Designing a minibinder against a Coleophoma EthD domain protein

Let us begin with a phenylalanine. It sits on a helix of our target, an EthD domain-containing protein from Coleophoma, and offers an aromatic ring amid a run of small and polar residues. The binder facing it was a helical miniprotein of 69 residues. Every structure and outcome here was predicted by a model, and none was measured at the bench.

The target sequence: MPATVTLIYPLPTDTNAKPFDFTYYAEKHMPMVYEYWSSVGMTGYKVTKLEADSGYSTLCTLEWESAAAFRTAHSNQDVSTKIFGDIPNFSTVSPGIFVVGEVVASK

The starting binder: GKELIEEFKEFLKKTDDEEEIEKKAKETLRELRKKLDKQEYYKFLGQLLSQLIKFGKFSFSLFNKIMKN

Computed backbone of the complex, before any changes:
């Protein structure tokens, strides 16, 4: 069953914090993630700038061949270290939501 | 930071109770946050999460509770 991994970054509570860096995320971070994971079951991704009144800045959805493929890929400690270690280059906060689910319908 | 992550790994080998895992993960991350700059902290966060998955003790409910801290 194809799976979607969803990450959502909240707006920082510190009003002086730098906003989410969509340029870095789209041009550096996500290409690095895809390079690591495209050979092990990641099939695509979307990055969405959320409306500020939602309380969140950023939605990232990762498309996977299966939830199992994602869990296996994420269990690689070296890759997870590099992916998570990159967060300060684009966000002052960690993801507030991180979930995986099976795709039951798409168009 | 390596010592704290290795301690967490050994803890996971012996513990199946999700509440105890949540508590230990929060304590570990709290100590790492005190000792490390932001980039290094997130590197070890990645390692901690991969260990949870590797030992079959990861859930997204657990992740969200840990990251709330």
């Amino acid at each position: 069953m194809p799976a979607t991994v969803t990450l959502i970054y909240p707006l920082p509570t510190d009003t002086n914090a730098k906003p989410f860096d969509f340029t870095y995320y789209a041009e550096k971070h996500m290409p690095m993630v895809y390079e690591y994971w495209s050979s092990v079951g990641m099939t695509g991704y979307k990055v969405t700038k959320l409306e500020a009144d939602s309380g969140y800045s950023t939605l990232c959805t990762l498309e996977w061949e299966s939830a199992a493929a994602f869990r296996t890929a994420h269990s690689n400690q070296d890759v997870s270290t590099k992916i998570f270690g990159d967060i300060p280059n684009f966000s002052t906060v960690s993801p507030g939501i991180f979930v995986v689910g099976e795709v039951v319908a798409s168009k | 930071g390596k010592e704290l992550i290795e301690e967490f790994k050994e803890f996971l080998k012996k513990t199946d109770d999700e509440e105890e895992i949540e508590k230990k993960a929060k304590e570990t991350l709290r100590e790492l946050r005190k000792k490390l700059d932001k980039q290094e902290y997130y590197k070890f966060l990645g390692q901690l999460l991969s260990q949870l998955i590797k030992f079959g003790k990861f859930s997204f409910s657990l992740f969200n509770k840990i990251m709330k801290n």

That phenylalanine was the target's F84. In the starting model, the binder's third helix lay along the target's helical stretch from R71 to P88, with L45 and L49 resting on F84. The binder's fourth helix brought F60 and F63 against the target strand carrying F98, V99 and V100. In each round, a script mutated the current lead, the best design so far, and the variant was compared with it.

Round 1. G to K at position 46, in the third helix, came with N to Q at position 64, in the fourth. The pair was predicted to be damaging. The binder's G46 had grazed the target's S80 and F84, and its N64 had grazed G96 and I97, but the variant had no reliable pose. Glycine has no side chain, so a lysine may have found too little room, though either mutation could have been responsible.

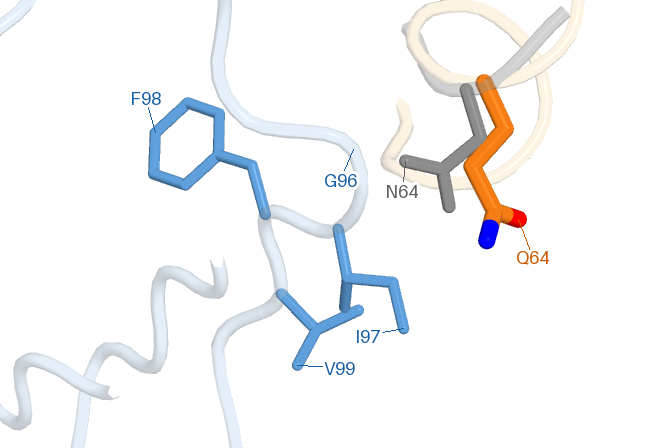
N to Q at position 64 near the target's G96, I97 and F98, overlaid on the earlier pose, with the old side chain gray, the new one orange and target residues blue. Only one of the repeated predictions is pictured each time, with dashes for its possible hydrogen bonds; only those that persist from model to model count as bonds in the text.

Round 2. G to D at position 46 and Q to E at position 47 gave a design that was inferior by the score. The binder's Q47 had lain against the target's Q77 and T81 and hydrogen bonded to both. Glutamate keeps that shape but cannot donate a hydrogen bond, and aspartate put a charge where glycine had approached F84. Either might have cost something, and the model could not place the variant with confidence.

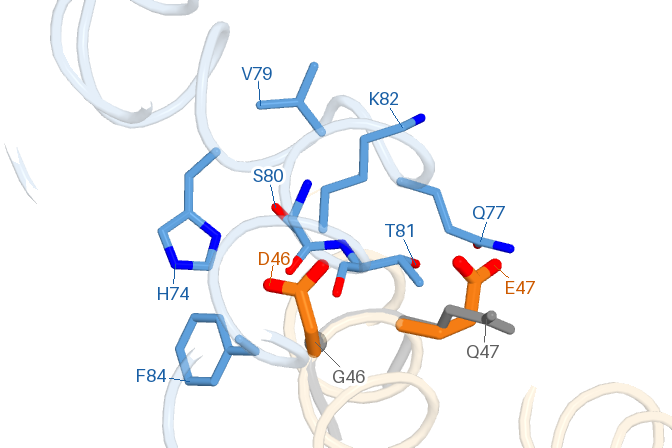
G to D at position 46 and Q to E at position 47, overlaid on the earlier pose beside the target's Q77, S80, T81 and F84.

Round 3. F to E at position 60, in the fourth helix, was predicted to be tolerated. The binder's ring had covered the target's F98, V99 and V100, whereas the glutamate reached only V99. Trading that much hydrophobic contact for a charge made little difference, which suggested that the ring was not essential. With no gain, the mutation was not kept.

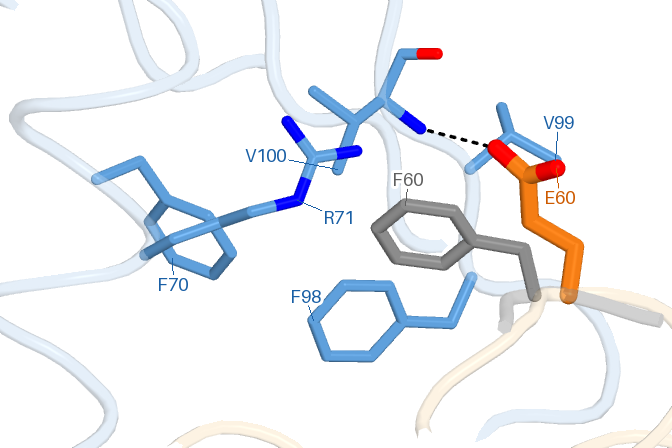
F to E at position 60, with the target's F98, V99 and V100.

Round 4. Next came G to E at position 46 with K to Q at position 54, both in the third helix. Together they were expected to hurt. The binder's K54 had only brushed the target's S75, while glutamate added bulk and charge where G46 had faced S80 and F84. No dependable pose emerged. Crowding at position 46 was again plausible, but the second mutation prevented a firm verdict.

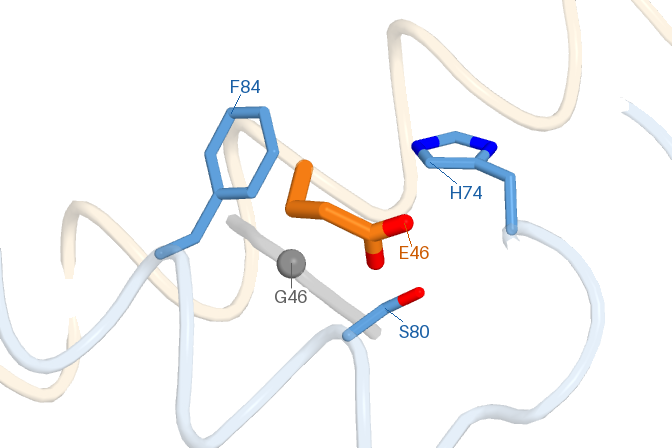
G to E at position 46, with the target's H74, S80 and F84.

Round 5. F to M at position 60 and N to M at position 64 were predicted to diminish binding. The binder's F60 and N64 had both faced the target between G96 and V100, and the variant could not be docked convincingly. Methionine is flexible and hydrophobic, a reasonable partner for such a surface, and position 60 had already accepted glutamate. The contacts did not explain this result.

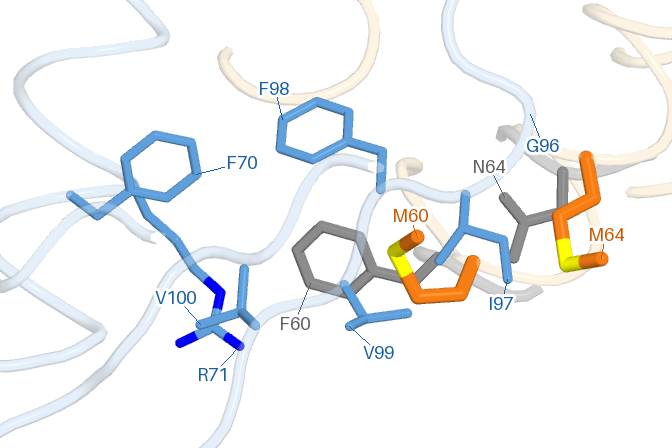
F to M at position 60 and N to M at position 64, along the target's G96 to V100.

Round 6. Y to R at position 42, alone in the third helix, was inferior by the score. The binder's tyrosine had nestled against the target's I87, P88 and S94 and hydrogen bonded to the backbone of S94. With arginine, the pose became uncertain. Arginine can donate hydrogen bonds too, but a flexible, charged chain was probably a poor substitute for a flat ring against isoleucine and proline.

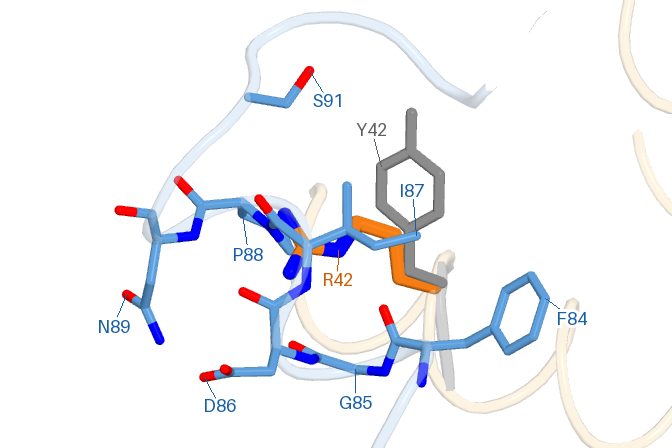
Y to R at position 42, overlaid on the earlier pose near the target's F84, I87 and P88.

Round 7. S to Y at position 50, also in the third helix, was expected to hurt. The binder's serine had fitted against the target's S75 and Q77, and the tyrosine variant had no trustworthy placement. The likely reason was size, since a large ring would be hard to accommodate where a serine already touched the target.

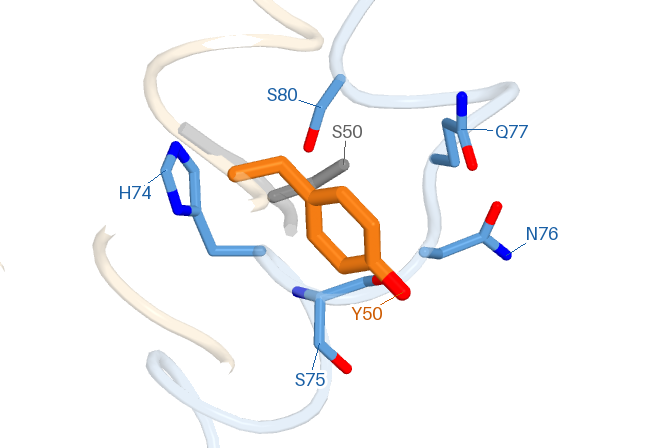
S to Y at position 50, with the target's H74, S75, Q77 and S80.

Round 8. Q to N at position 39, early in the third helix, was predicted to be damaging. The binder's glutamine had made only glancing contact with the target's G85 and P88, yet shortening it by one carbon left the pose in doubt. So faint a contact hardly accounted for that. Asparagine favors helices less than glutamine does, which may have played a part.

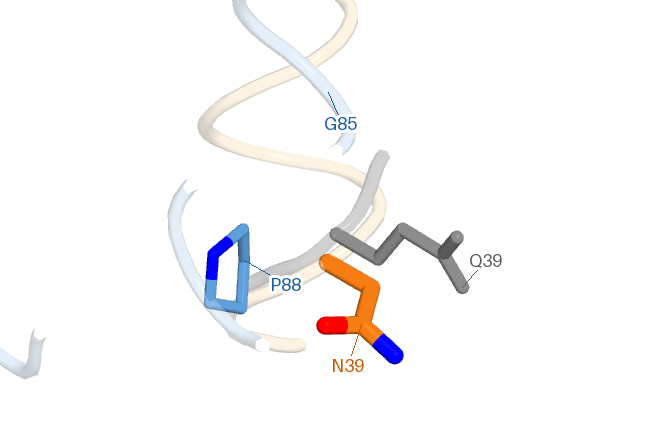
Q to N at position 39, with the target's G85 and P88.

Round 9. Q to M at position 39 was combined with S to Q at position 50, and the variant scored as inferior. Methionine removed the binder's amide near the target's G85 and P88, while glutamine lengthened the side chain facing S75 and Q77. The model settled on no credible pose, and the pair alone could not tell us which mutation mattered.

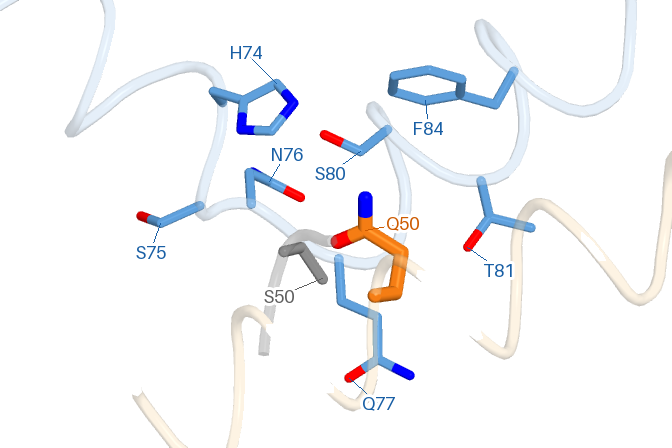
S to Q at position 50, with the target's H74, S75, Q77 and S80.

Round 10. With N to Y at position 64, the score was essentially unchanged. The binder's asparagine had skimmed the target's G96 and I97, and the tyrosine skimmed only G96. There was apparently room for a ring here, but it found little to rest on. The starting design remained the current lead.

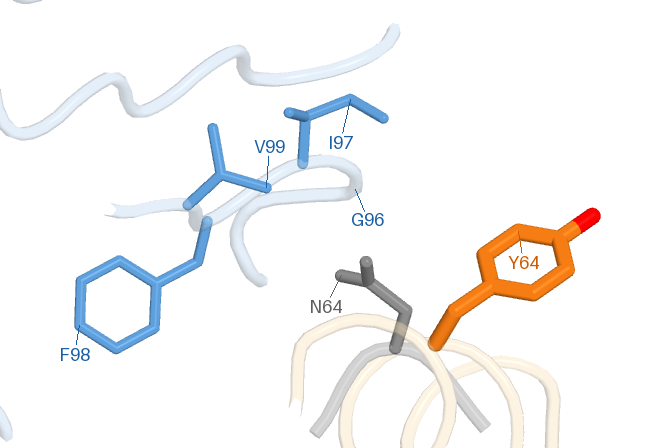
N to Y at position 64, with the target's G96, I97 and F98.

Round 11. S to Q at position 50, this time by itself, was predicted to diminish binding. The binder's snug serine contact with the target's S75 and Q77 again gave way to an unreliable pose. This mutation was thus enough to hurt without the methionine of round 9. Tyrosine and glutamine differ in chemistry but both outsize serine, so limited space was the simplest inference.

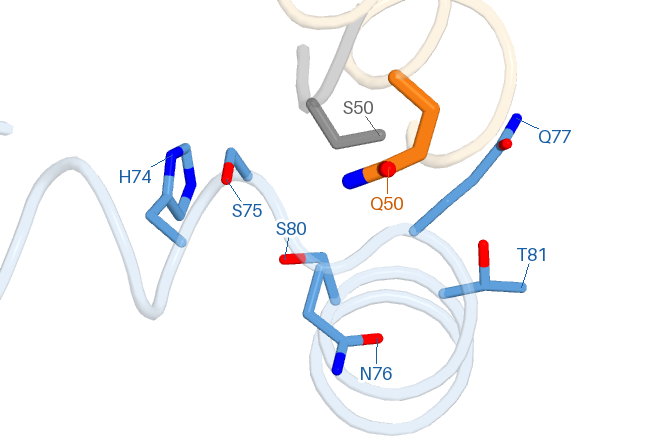
S to Q at position 50, with the target's S75, Q77, S80 and T81.

Round 12. F to I at position 63, in the fourth helix, was predicted to be tolerated. The binder's phenylalanine had leaned on the target's F98, which isoleucine scarcely reached, and the binder's F58 also lost F98. In exchange, the binder's N64 hydrogen bonded to the backbone of F98, and its M67 met the target's P95. Gains and losses seemed to cancel, and the mutation was set aside.

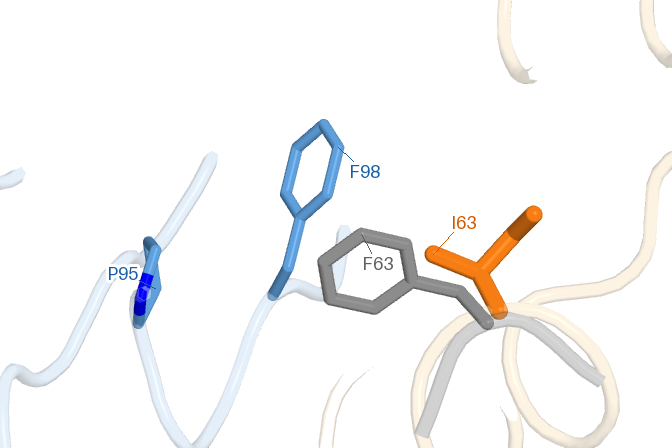
F to I at position 63, with the target's P95 and F98.

Round 13. F to D at position 60 left the score about where it had been. Like glutamate, the binder's aspartate kept contact with the target's V99 and gave up F98 and V100. Acids of either length had now been accepted, so this position probably lay at a forgiving edge of the interface where a charge could reach water. The current lead kept its phenylalanine.

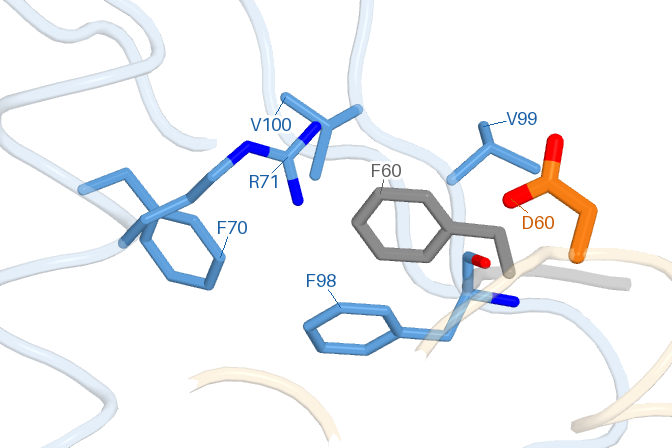
F to D at position 60, with the target's F98, V99 and V100.

Round 14. G to Y at position 46, together with L to K at position 49, was predicted to be damaging. The binder's G46 had lain near the target's F84, and its L49 directly against that ring. The variant had no convincing pose. Tyrosine could have crowded the site, and lysine placed a charge where leucine had offered a hydrophobic surface. Every replacement of G46 so far had fared poorly, though always alongside another mutation.

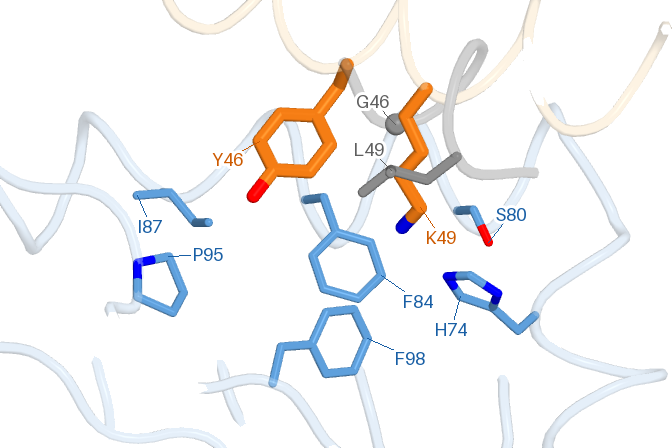
G to Y at position 46 and L to K at position 49, with the target's H74, S80, F84 and I87.

Round 15. L to I at position 45, in the third helix, was predicted to boost binding by a wide margin. Both side chains rested on the target's F84, so the differences lay elsewhere. The binder's Q39 now pressed against the target's G85, L49 against H74, and K54 against S75. Meanwhile, the binder's Q47 lost its hydrogen bond to T81, and F58 left F98. Isoleucine is similarly hydrophobic but branches nearer the backbone, and that shape may have seated the whole helix better. This variant became the current lead.

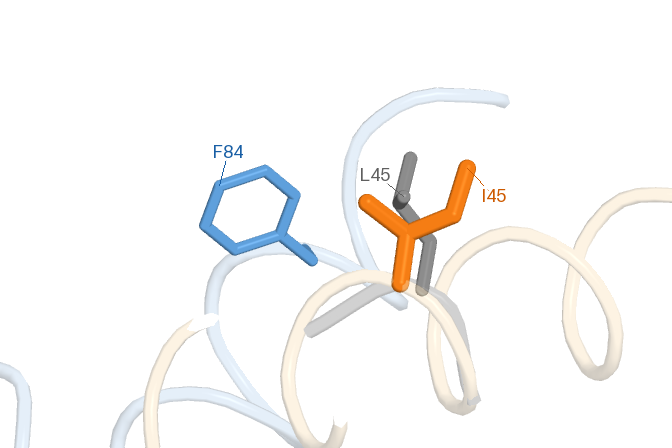
L to I at position 45, with the target's F84.

Round 16. K to A at position 38 and K to E at position 43, both in the third helix, were predicted to be advantageous. The binder's A38 still touched the target's P88, although the lysine's hydrogen bond to the backbone of T92 was gone. Its E43 lay against T81, as K43 had. The contacts therefore did not explain the gain. Reduced positive charge or alanine's liking for helices might have contributed, but neither mutation was tested alone. Both were carried into the current lead.

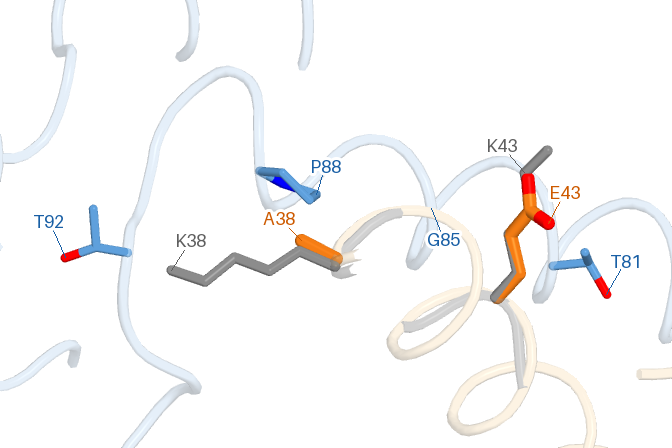
K to A at position 38 and K to E at position 43, with the target's T81, G85, P88 and T92.

Round 17. Q to T at position 51, in the third helix, came with F to I at position 63. The result was far inferior by the score. In the current lead, the binder's Q51 hydrogen bonded to the target's Q77, and its F63 touched both F84 and F98. Threonine hardly reached Q77, and isoleucine retained only F98. The binder's I53 also lost the target's R71, and a new backbone hydrogen bond from its M67 to S94 evidently did not compensate. Round 12 might point us toward the threonine, but F63 had since gained contact with F84, so either mutation could have hurt.

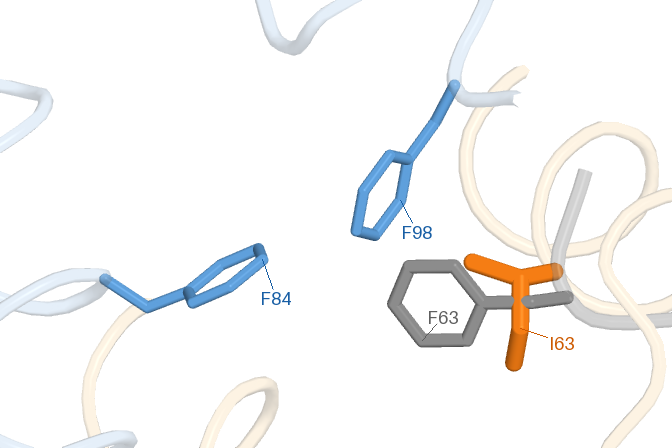
F to I at position 63, with the target's F84 and F98.

Round 18. K to N at position 54 was expected to help. The binder's lysine had simply lain against the target's S75, whereas asparagine kept that contact and added a hydrogen bond to its backbone. Nearby, the binder's S50 gained hydrogen bonds to the backbone of H74 and to S80. A short amide seemed to suit this polar patch, perhaps letting the helix settle closer. The variant became the current lead.

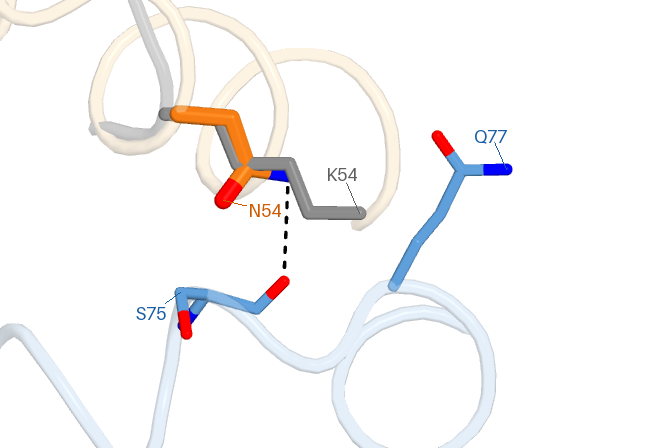
K to N at position 54, with the target's S75 and Q77.

That design was the best overall, far superior to the start by the score and with a confidently predicted interface. It carried K to A at position 38, K to E at position 43, L to I at position 45 and K to N at position 54.

The final binder: GKELIEEFKEFLKKTDDEEEIEKKAKETLRELRKKLDAQEYYEFIGQLLSQLINFGKFSFSLFNKIMKN

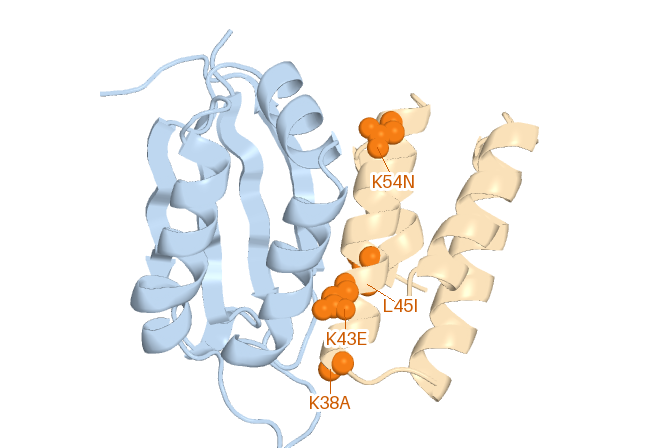
The final complex, with the target pale blue, the binder pale orange and side chains that differ from the start shown as orange spheres.

So what did this target want? The predictions favored a hydrophobic cluster around its F84, supplied by the binder's Y42, I45, L49 and F63. Isoleucine at position 45 gave the largest gain, and tyrosine at position 42 also covered the target's I87 and P88 while bonding to the backbone of S94. Along the target's polar stretch from H74 to T81, they favored neutral hydrogen-bonding side chains: a small serine at binder position 50, asparagine at 54 and, less certainly, glutamines at 47 and 51. The binder's I53 added packing against R71, H74 and S75, and alanine at 38 with glutamate at 43 was favored as a pair.

Opposite the target's F98 strand, binder positions 60 and 64 accepted varied single mutations in the starting design, though not methionine at both. The predictions argued against larger residues at position 50, arginine at 42, asparagine at 39, and threonine at 51 combined with isoleucine at 63. On the evidence of paired mutations only, they also favored keeping glycine at position 46, leaving room for the helix to lie close against the target's F84.